The most distinctive residue of this site was a tyrosine on a helix near the C-terminus of the target, where the starting nanobody's CDR1 and CDR3 both came to rest. The target was a bacterial cation transporter, or possibly one domain of it. All structures and binding outcomes here were computed rather than measured.

Target sequence: MDYQILHTTLGRFRIRVPDLSNNPHYARRLDWLVASLDFVTDVRINVQTGSLIIHYEASEVLSGTLLENIFTAIRQASITEIPHSYLLFER

Starting nanobody: QVQLVESGGGLVQAEGSLRLSCLVSGDIFSVVPVGWYRQAPGKQREFVARITPGGSTTYADSVRGRFTISKDNSKKTLYLQMGSLQPEDTAVYYCRLRSFNDYWGQGTQVTVSS

Computed backbone of the complex, before any changes:
């Protein structure tokens, strides 16, 4: 199972994504993919717990539609190339 | 090292307009979402608007139809055009660049008089 929904409230999801645990490359790719989704207003990732927290503007999107896009990003993050300038702050 | 500098705030009468700018240093500007937040006295900071690298925009319900977010990648500048301003829009407005880390500007004060 690629993920587990832990908590849902209007405008916020918390999702466990096991591939995030101690996997900073995956975490950066997932962060970039999810942060770029329509209607998403904030993303927080905790690589220690493998959790993904997403805030979104609930008045513009059905939560089920956004969840499907998040699930797609979780599946794609293992193979997605991301821009070098996104990585610059790693030094 | 990303620095964000807001400008364009000020005092404006109700129903007036104002345009905020945020100059961003750093190559990351064009490849991550950027947006505006605001904090009124005694309130929690709230989302206003954001724009994605692909140009898709999202607005808080309270500002939809009155505010327009845009950006110019070549100038690394984020804009917020605010129209039909009301006293409840009074706040410090912050620009934010979200990558794996958070980067915030220092804020610019907008005051709307009745």
């Amino acid at each position: 199972m690629d993920y587990q929904i832990l908590h849902t409230t209007l405008g916020r999801f918390r999702i466990r994504v096991p591939d995030l645990s101690n996997n900073p490359h995956y975490a950066r790719r997932l962060d970039w993919l999810v942060a770029s989704l329509d209607f998403v207003t904030d993303v927080r990732i905790n690589v220690q717990t493998g959790s993904l927290i997403i805030h979104y503007e609930a008045s513009e999107v059905l939560s089920g539609t956004l969840l499907e896009n998040i699930f797609t990003a979780i599946r794609q993050a293992s193979i997605t190339e991301i821009p070098h300038s996104y990585l610059l702050f790693e030094r | 090292q990303v620095q964000l500098v807001e400008s364009g705030g000020g005092l404006v009468q109700a129903e007036g307009s104002l345009r905020l700018s945020c100059l961003v240093s750093g190559d990351i500007f064009s490849v991550v979402p950027v947006g505006w937040y605001r904090q009124a006295p005694g309130k929690q900071r709230e989302f206003v608007a954001r724009i994605t690298p692909g140009g898709s925009t999202t607005y808080a319900d309270s500002v939809r139809g009155r505010f327009t977010i845009s950006k110019d990648n070549s100038k690394k500048t984020l804009y917020l055009q605010m129209g039909s301003l009301q006293p409840e829009d009074t706040a410090v407005y912050y620009c934010r660049l979200r990558s794996f880390n958070d980067y915030w500007g220092q804020g610019t004060q907008v005051t709307v008089s009745s």

Numbering runs sequentially along each chain, with no antibody scheme. At the start, the binder's Ile28, Val32 and Ser99 surrounded that tyrosine, Tyr86, while its Arg96 and Arg98 faced an acidic patch formed by target Asp31 and Asp42. All substitutions were in the binder.

## Mutant 1: positions 31, 32 and 99

With Val31 to Asp, Val32 to Ala and Ser99 to Val in place, the binder was predicted to outbind the starting design by a wide margin. Binder Asp31 kept the backbone hydrogen bond to target Trp32 and the contact with Pro83, and added a hydrogen bond to Ser85. Ala32 still touched target Tyr86, while Val99 reached both Tyr86 and Phe89. A polar partner for the serine and a greasier neighbour for the rings were both plausible gains, though neither was isolated. This became the current lead.

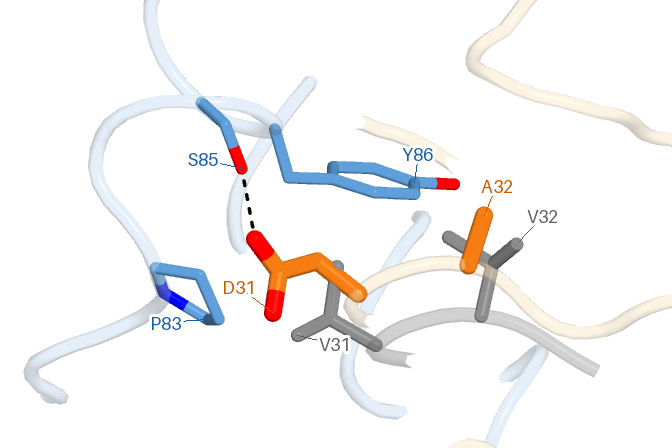
Val31 to Asp and Val32 to Ala beside target Pro83, Ser85 and Tyr86, with old side chains gray, new ones orange and target residues blue. These views use one predicted model apiece and draw its polar contacts as dashes; the text follows the consensus of the predictions, so the two can differ.

## Mutant 2: positions 53, 59 and 101

With Pro53 to Gly, Tyr59 to Phe and Asn101 to Ala, predicted affinity stayed about where it was. Positions 53 and 101 lost only glancing contacts, and Phe59 grazed target Glu57 as the tyrosine had, so there was probably little to lose. The lead was unchanged.

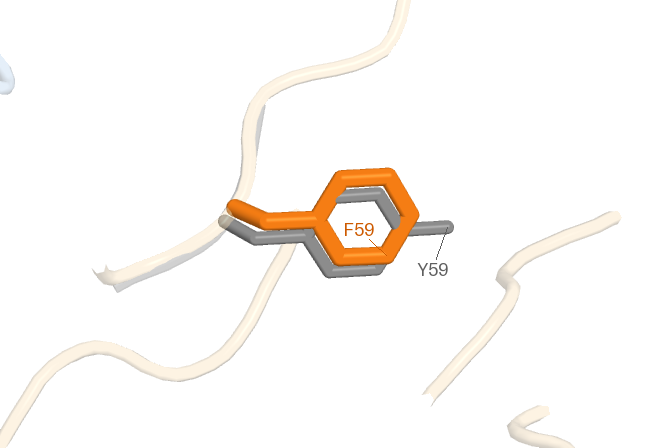
Tyr59 to Phe, with no target residue close enough to draw.

## Mutant 3: position 98

Under Arg98 to Glu, the modelled interface became neither stronger nor weaker. The arginine had formed a salt bridge with target Asp31 and a hydrogen bond to the Val43 backbone, whereas the glutamate only skimmed the surface. A new backbone hydrogen bond from binder Phe100 to target Tyr86 may have compensated, but the contacts did not really explain why a charge reversal was tolerated. The lead kept Arg98.

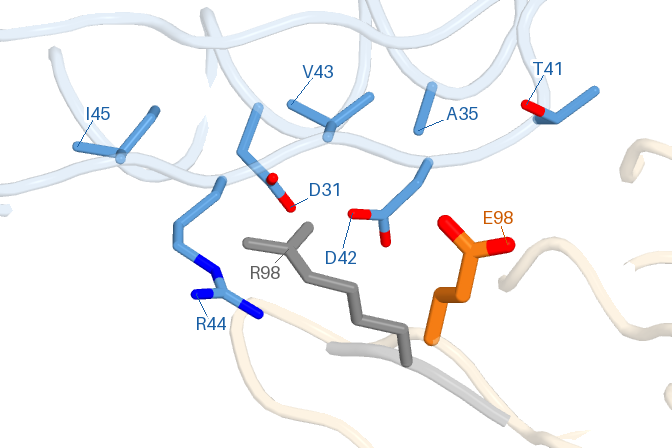
Arg98 to Glu near target Asp31, Asp42 and Val43.

## Mutant 4: positions 31, 98 and 99

Following Asp31 to Ile, Arg98 to Phe and Val99 to Ala, predicted binding was sharply reduced. Ile31 lay against target Ser85 but lost the hydrogen bond, Phe98 gave up the salt bridge to target Asp31, and Ala99 reached Phe89 but no longer Tyr86. Since Arg98 had just proved replaceable, positions 31 and 99 were reasonable suspects, although the bulky phenylalanine could also have hurt.

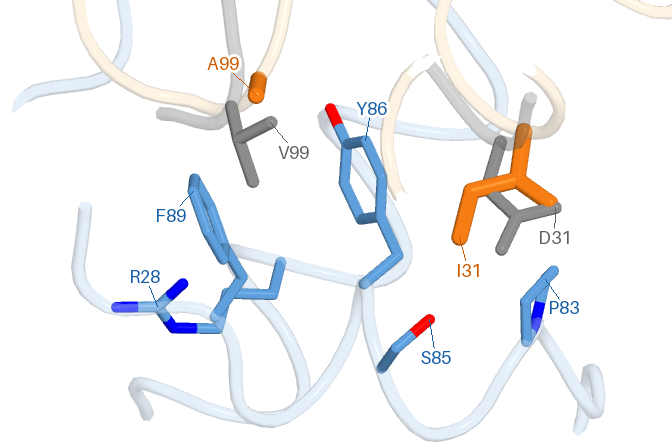
Asp31 to Ile and Val99 to Ala near target Ser85, Tyr86 and Phe89.

## Mutant 5: positions 28, 96 and 98

Incorporating Ile28 to Val, Arg96 to Glu and Arg98 to Thr reduced computed affinity. At position 96, a salt bridge with target Asp42 gave way to neighbouring negative charges, a likely penalty. The shorter Val28 also lost target Ser85, and Thr98 traded the arginine's contacts for a backbone hydrogen bond to Tyr86.

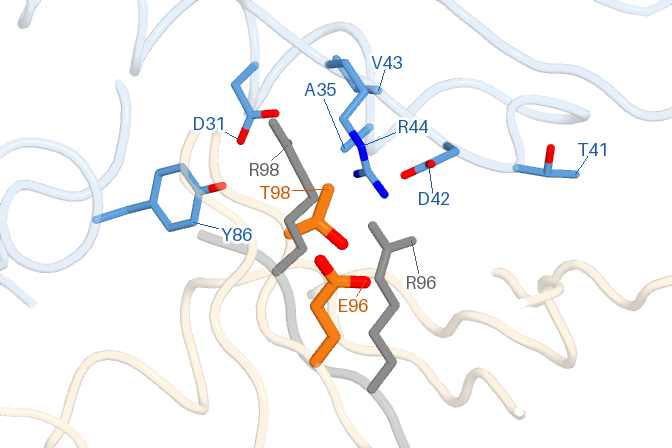
Arg98 to Thr and Arg96 to Glu near target Asp31, Asp42 and Tyr86.

## Mutant 6: positions 96, 98 and 100

With Arg96 to Ser, Arg98 to Leu and Phe100 to Leu in place, the binder was predicted to underperform the current lead. The salt bridges to target Asp42 and Asp31 disappeared. Phe100 had rested against target Ala27, Arg28, Asp31 and Ile45, but Leu100 met Phe89 instead, suggesting that CDR3 had shifted away from the acidic patch.

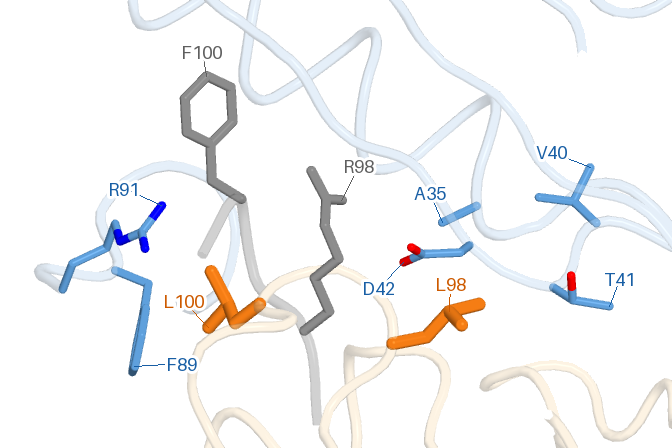
Phe100 to Leu and Arg98 to Leu near target Ala35, Asp42 and Phe89, with the old binder overlaid on the new pose.

## Mutant 7: position 99

With Val99 to Lys, predicted affinity fell steeply. The valine had sat against target Tyr86 and Phe89, and the mutant could not be placed reliably on the target at all. This single substitution suggested that a long, charged side chain was a poor fit for that aromatic surface.

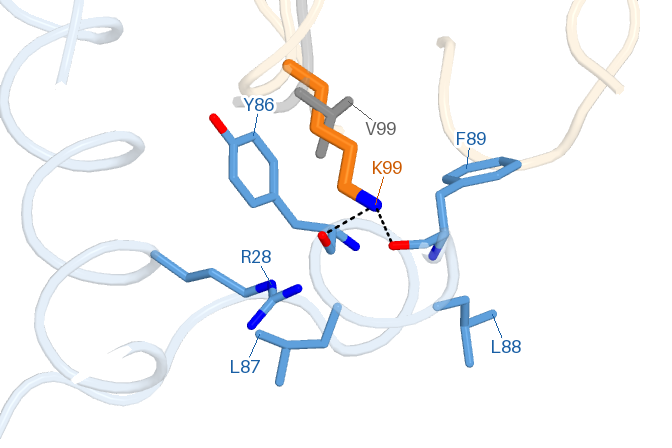
Val99 to Lys near target Arg28, Tyr86 and Phe89.

## Mutant 8: position 50

Under Arg50 to Leu, the modelled interface became stronger. This CDR2 arginine had hydrogen bonded to the backbone of target Ala35 and Val40, while the leucine only brushed Val40 and Thr41, so the contacts alone did not explain the gain. Perhaps partly burying the charge had cost more than its hydrogen bonds repaid. Leu50 joined the current lead.

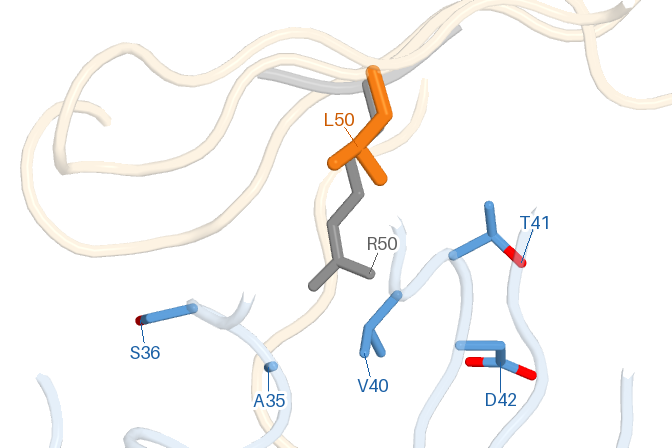
Arg50 to Leu near target Ala35, Val40 and Thr41.

## Mutant 9: positions 33, 98 and 100

Following Pro33 to Trp, Arg98 to Gln and Phe100 to Asp, computed binding was greatly reduced, and no dependable complex emerged. Pro33 had fitted against target Ala35, where tryptophan may have been too large. In this lead Arg98 bridged to both target Asp31 and Asp42, and Phe100 lay on Arg28 and Asp31, so the mutant also removed a positive charge and added a negative one beside the acidic patch.

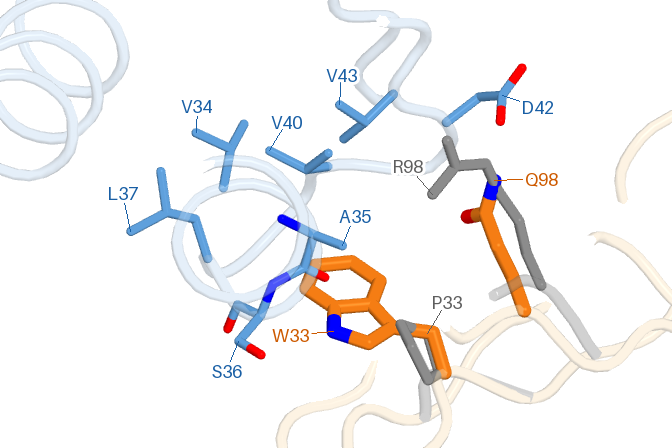
Arg98 to Gln and Pro33 to Trp, overlaid on the lead's pose near target Ala35, Asp42 and Val43.

## Mutant 10: positions 31, 96 and 98

Incorporating Asp31 to Trp, Arg96 to Tyr and Arg98 to Phe cut predicted affinity heavily and left the binding geometry uncertain. The old side chains had supplied the hydrogen bond to target Ser85 and the salt bridges to the acidic patch. Large neutral rings could not replace those charge pairs and may have crowded the interface too.

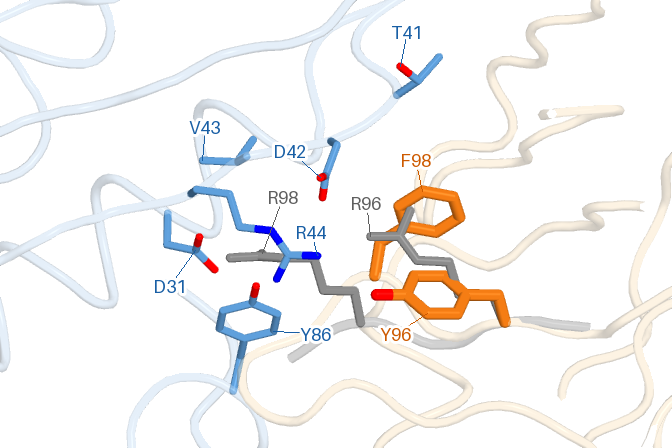
Arg98 to Phe and Arg96 to Tyr, overlaid on the lead's pose near target Asp31, Thr41 and Asp42.

## Mutant 11: positions 98, 99 and 100

With Arg98 to Leu, Val99 to Phe and Phe100 to Ser in place, the binder was predicted to fall far short of the current lead. This stretch of CDR3 had linked the target's acidic patch to its Tyr86 and Phe89. Phenylalanine may have overfilled the valine's space, but without a trustworthy structure that remained a guess.

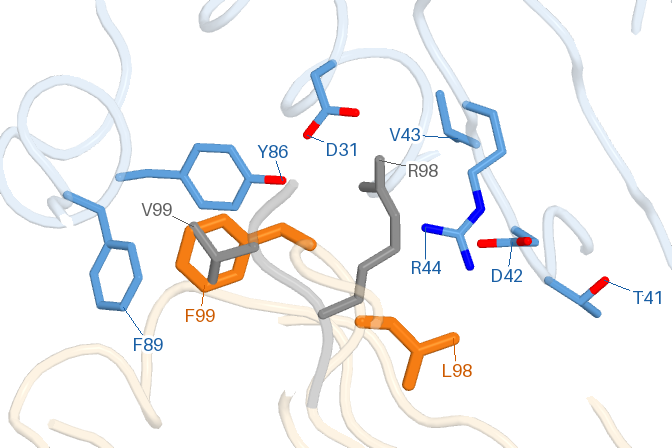
Arg98 to Leu and Val99 to Phe, overlaid on the lead's pose near target Asp42, Tyr86 and Phe89.

## Mutant 12: positions 52, 98 and 102

With Thr52 to Ser, Arg98 to Glu and Asp102 to Ser, computed affinity dropped sharply, and the binder found no convincing placement. Thr52 had touched target Ser36, and Asp102 had formed a salt bridge with target Arg44. Glu98 alone had been tolerated earlier, so either the other substitutions contributed or Arg98 mattered more in the Leu50 lead, where it also paired with target Asp42.

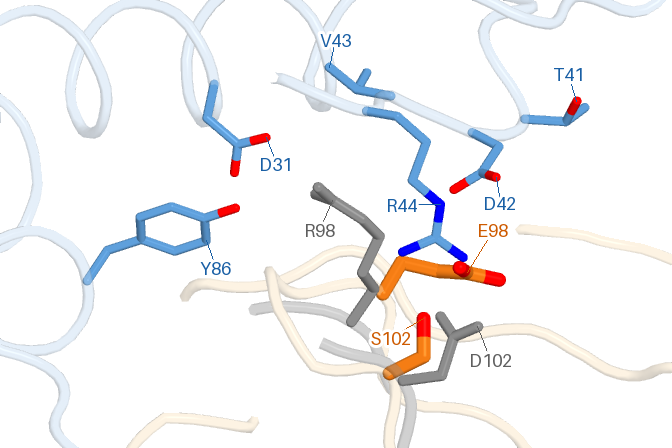
Arg98 to Glu and Asp102 to Ser, overlaid on the lead's pose near target Asp31, Asp42 and Arg44.

## Mutant 13: positions 28, 59 and 96

Under Ile28 to Leu, Tyr59 to Asp and Arg96 to Thr, the modelled interface became much weaker. Leu28 kept the same partners, and Asp59 stayed peripheral, though near target Glu57 and Glu60. Thr96 lost the bonds to target Asp42 and the Thr41 backbone, and the unchanged Arg98 let go of target Asp31 and Val43. One reading was that Arg96 had helped hold its neighbour in position.

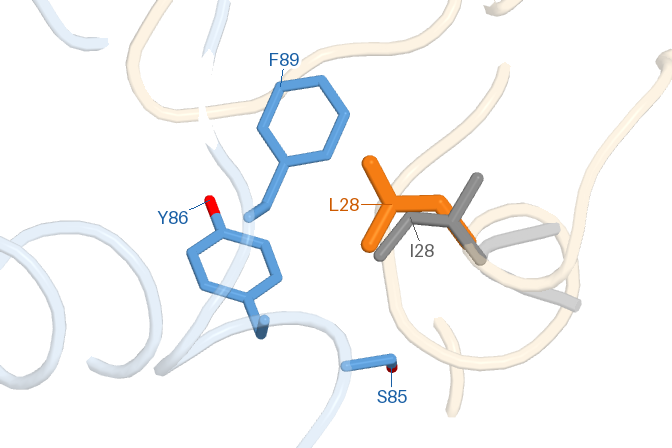
Ile28 to Leu beside target Ser85, Tyr86 and Phe89.

## Mutant 14: positions 52, 58 and 103

Following Thr52 to Ser, Thr58 to Lys and Tyr103 to Phe, predicted binding was greatly reduced. Ser52 lost its hold on target Ser36, and Lys58 lay along Asp38 to Val40 without the threonine's hydrogen bond to the Phe39 backbone. Phe103 kept target Phe89 and added Arg91, making the CDR2 substitutions the likelier causes.

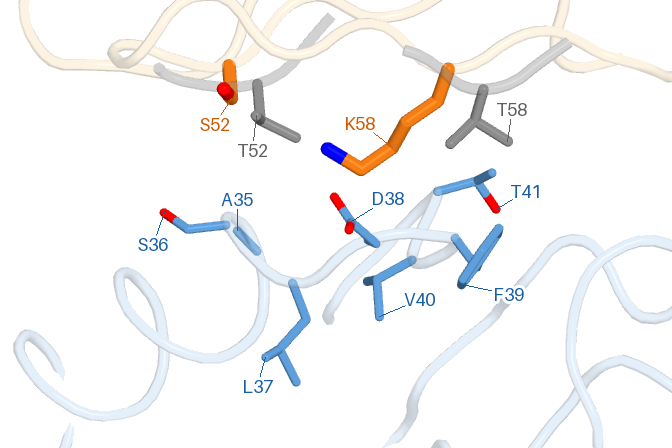
Thr58 to Lys and Thr52 to Ser near target Ser36, Asp38 and Phe39.

## Mutant 15: position 59

Incorporating Tyr59 to Trp did not appreciably alter computed affinity. Either ring made only passing contact with target Glu57, consistent with a position on the rim of the interface. The lead kept its tyrosine.

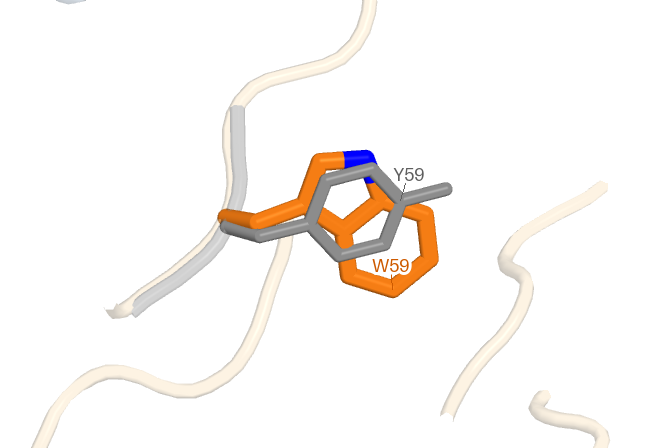
Tyr59 to Trp, with no target residue near enough to show.

## Mutant 16: positions 56, 59 and 100

With Ser56 to Gly, Tyr59 to Arg and Phe100 to Pro in place, the binder was predicted to outbind the current lead. Gly56 gave up a hydrogen bond to target Asp38, and Arg59 remained at the edge, where its charge may have suited target Glu57 and Glu60. Pro100 kept target Arg28 and exchanged Asp31 for Tyr86. Binder Arg98 gained a hydrogen bond to Tyr86 and contact with Ala35, and binder Pro53 settled against Trp32. Proline may have stiffened CDR3 in a useful shape, though it was not tested alone. All three substitutions were carried forward.

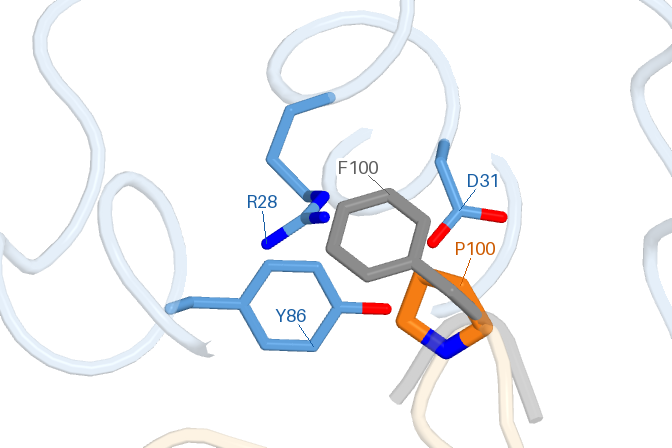
Phe100 to Pro beside target Arg28, Asp31 and Tyr86.

## Mutant 17: positions 98, 100 and 102

With Arg98 to Gln, Pro100 to Ala and Asp102 to Tyr, predicted affinity fell a long way. Gln98 hydrogen bonded to target Asp31 but lost the salt bridges, and Ala100 lost contact with Tyr86. Tyr102 hydrogen bonded to target Asp42 and the Val43 backbone in place of the salt bridge to Arg44. The new bonds apparently did not make up for the lost charge pairs and a possibly looser loop.

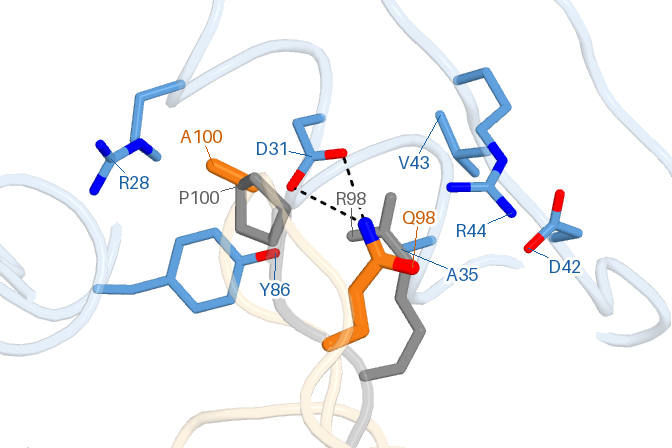
Arg98 to Gln and Pro100 to Ala near target Arg28, Asp31, Asp42 and Tyr86.

## The best design and what the target wanted

The best design was mutant 16, predicted to bind far better than the start, with a confidently modelled interface. It carried Val31 to Asp, Val32 to Ala, Arg50 to Leu, Ser56 to Gly, Tyr59 to Arg, Ser99 to Val and Phe100 to Pro.

Final nanobody: QVQLVESGGGLVQAEGSLRLSCLVSGDIFSDAPVGWYRQAPGKQREFVALITPGGGTTRADSVRGRFTISKDNSKKTLYLQMGSLQPEDTAVYYCRLRVPNDYWGQGTQVTVSS

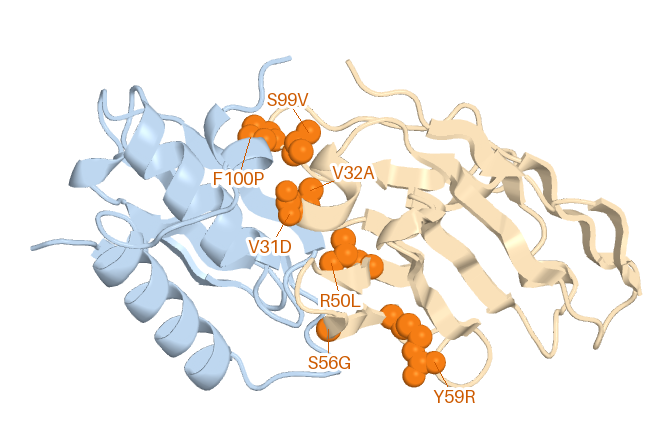
The final complex, with the target pale blue, the binder pale orange and side chains that differ from the start as orange spheres.

The predictions favored compact nonpolar side chains around target Tyr86 and Phe89, supplied by binder Ile28, Ala32, Val99 and Pro100, with an aspartate at binder position 31 to hydrogen bond to Ser85. Across target Asp31, Asp42 and Arg44, they favored the complementary charges of binder Arg96, Arg98 and Asp102. Every mutant lacking Arg96 or Asp102 fared worse, though always alongside other substitutions, while Arg98 was replaceable in an earlier lead. In CDR2, they preferred leucine to arginine at 50, favored designs that kept threonine at 52 and 58, and allowed variety at 59.

The clearest thing to avoid was lysine at binder position 99. On the less direct evidence of combined substitutions, the predictions also disfavored tryptophan at 31 or 33 and stripping CDR3 of its salt bridges.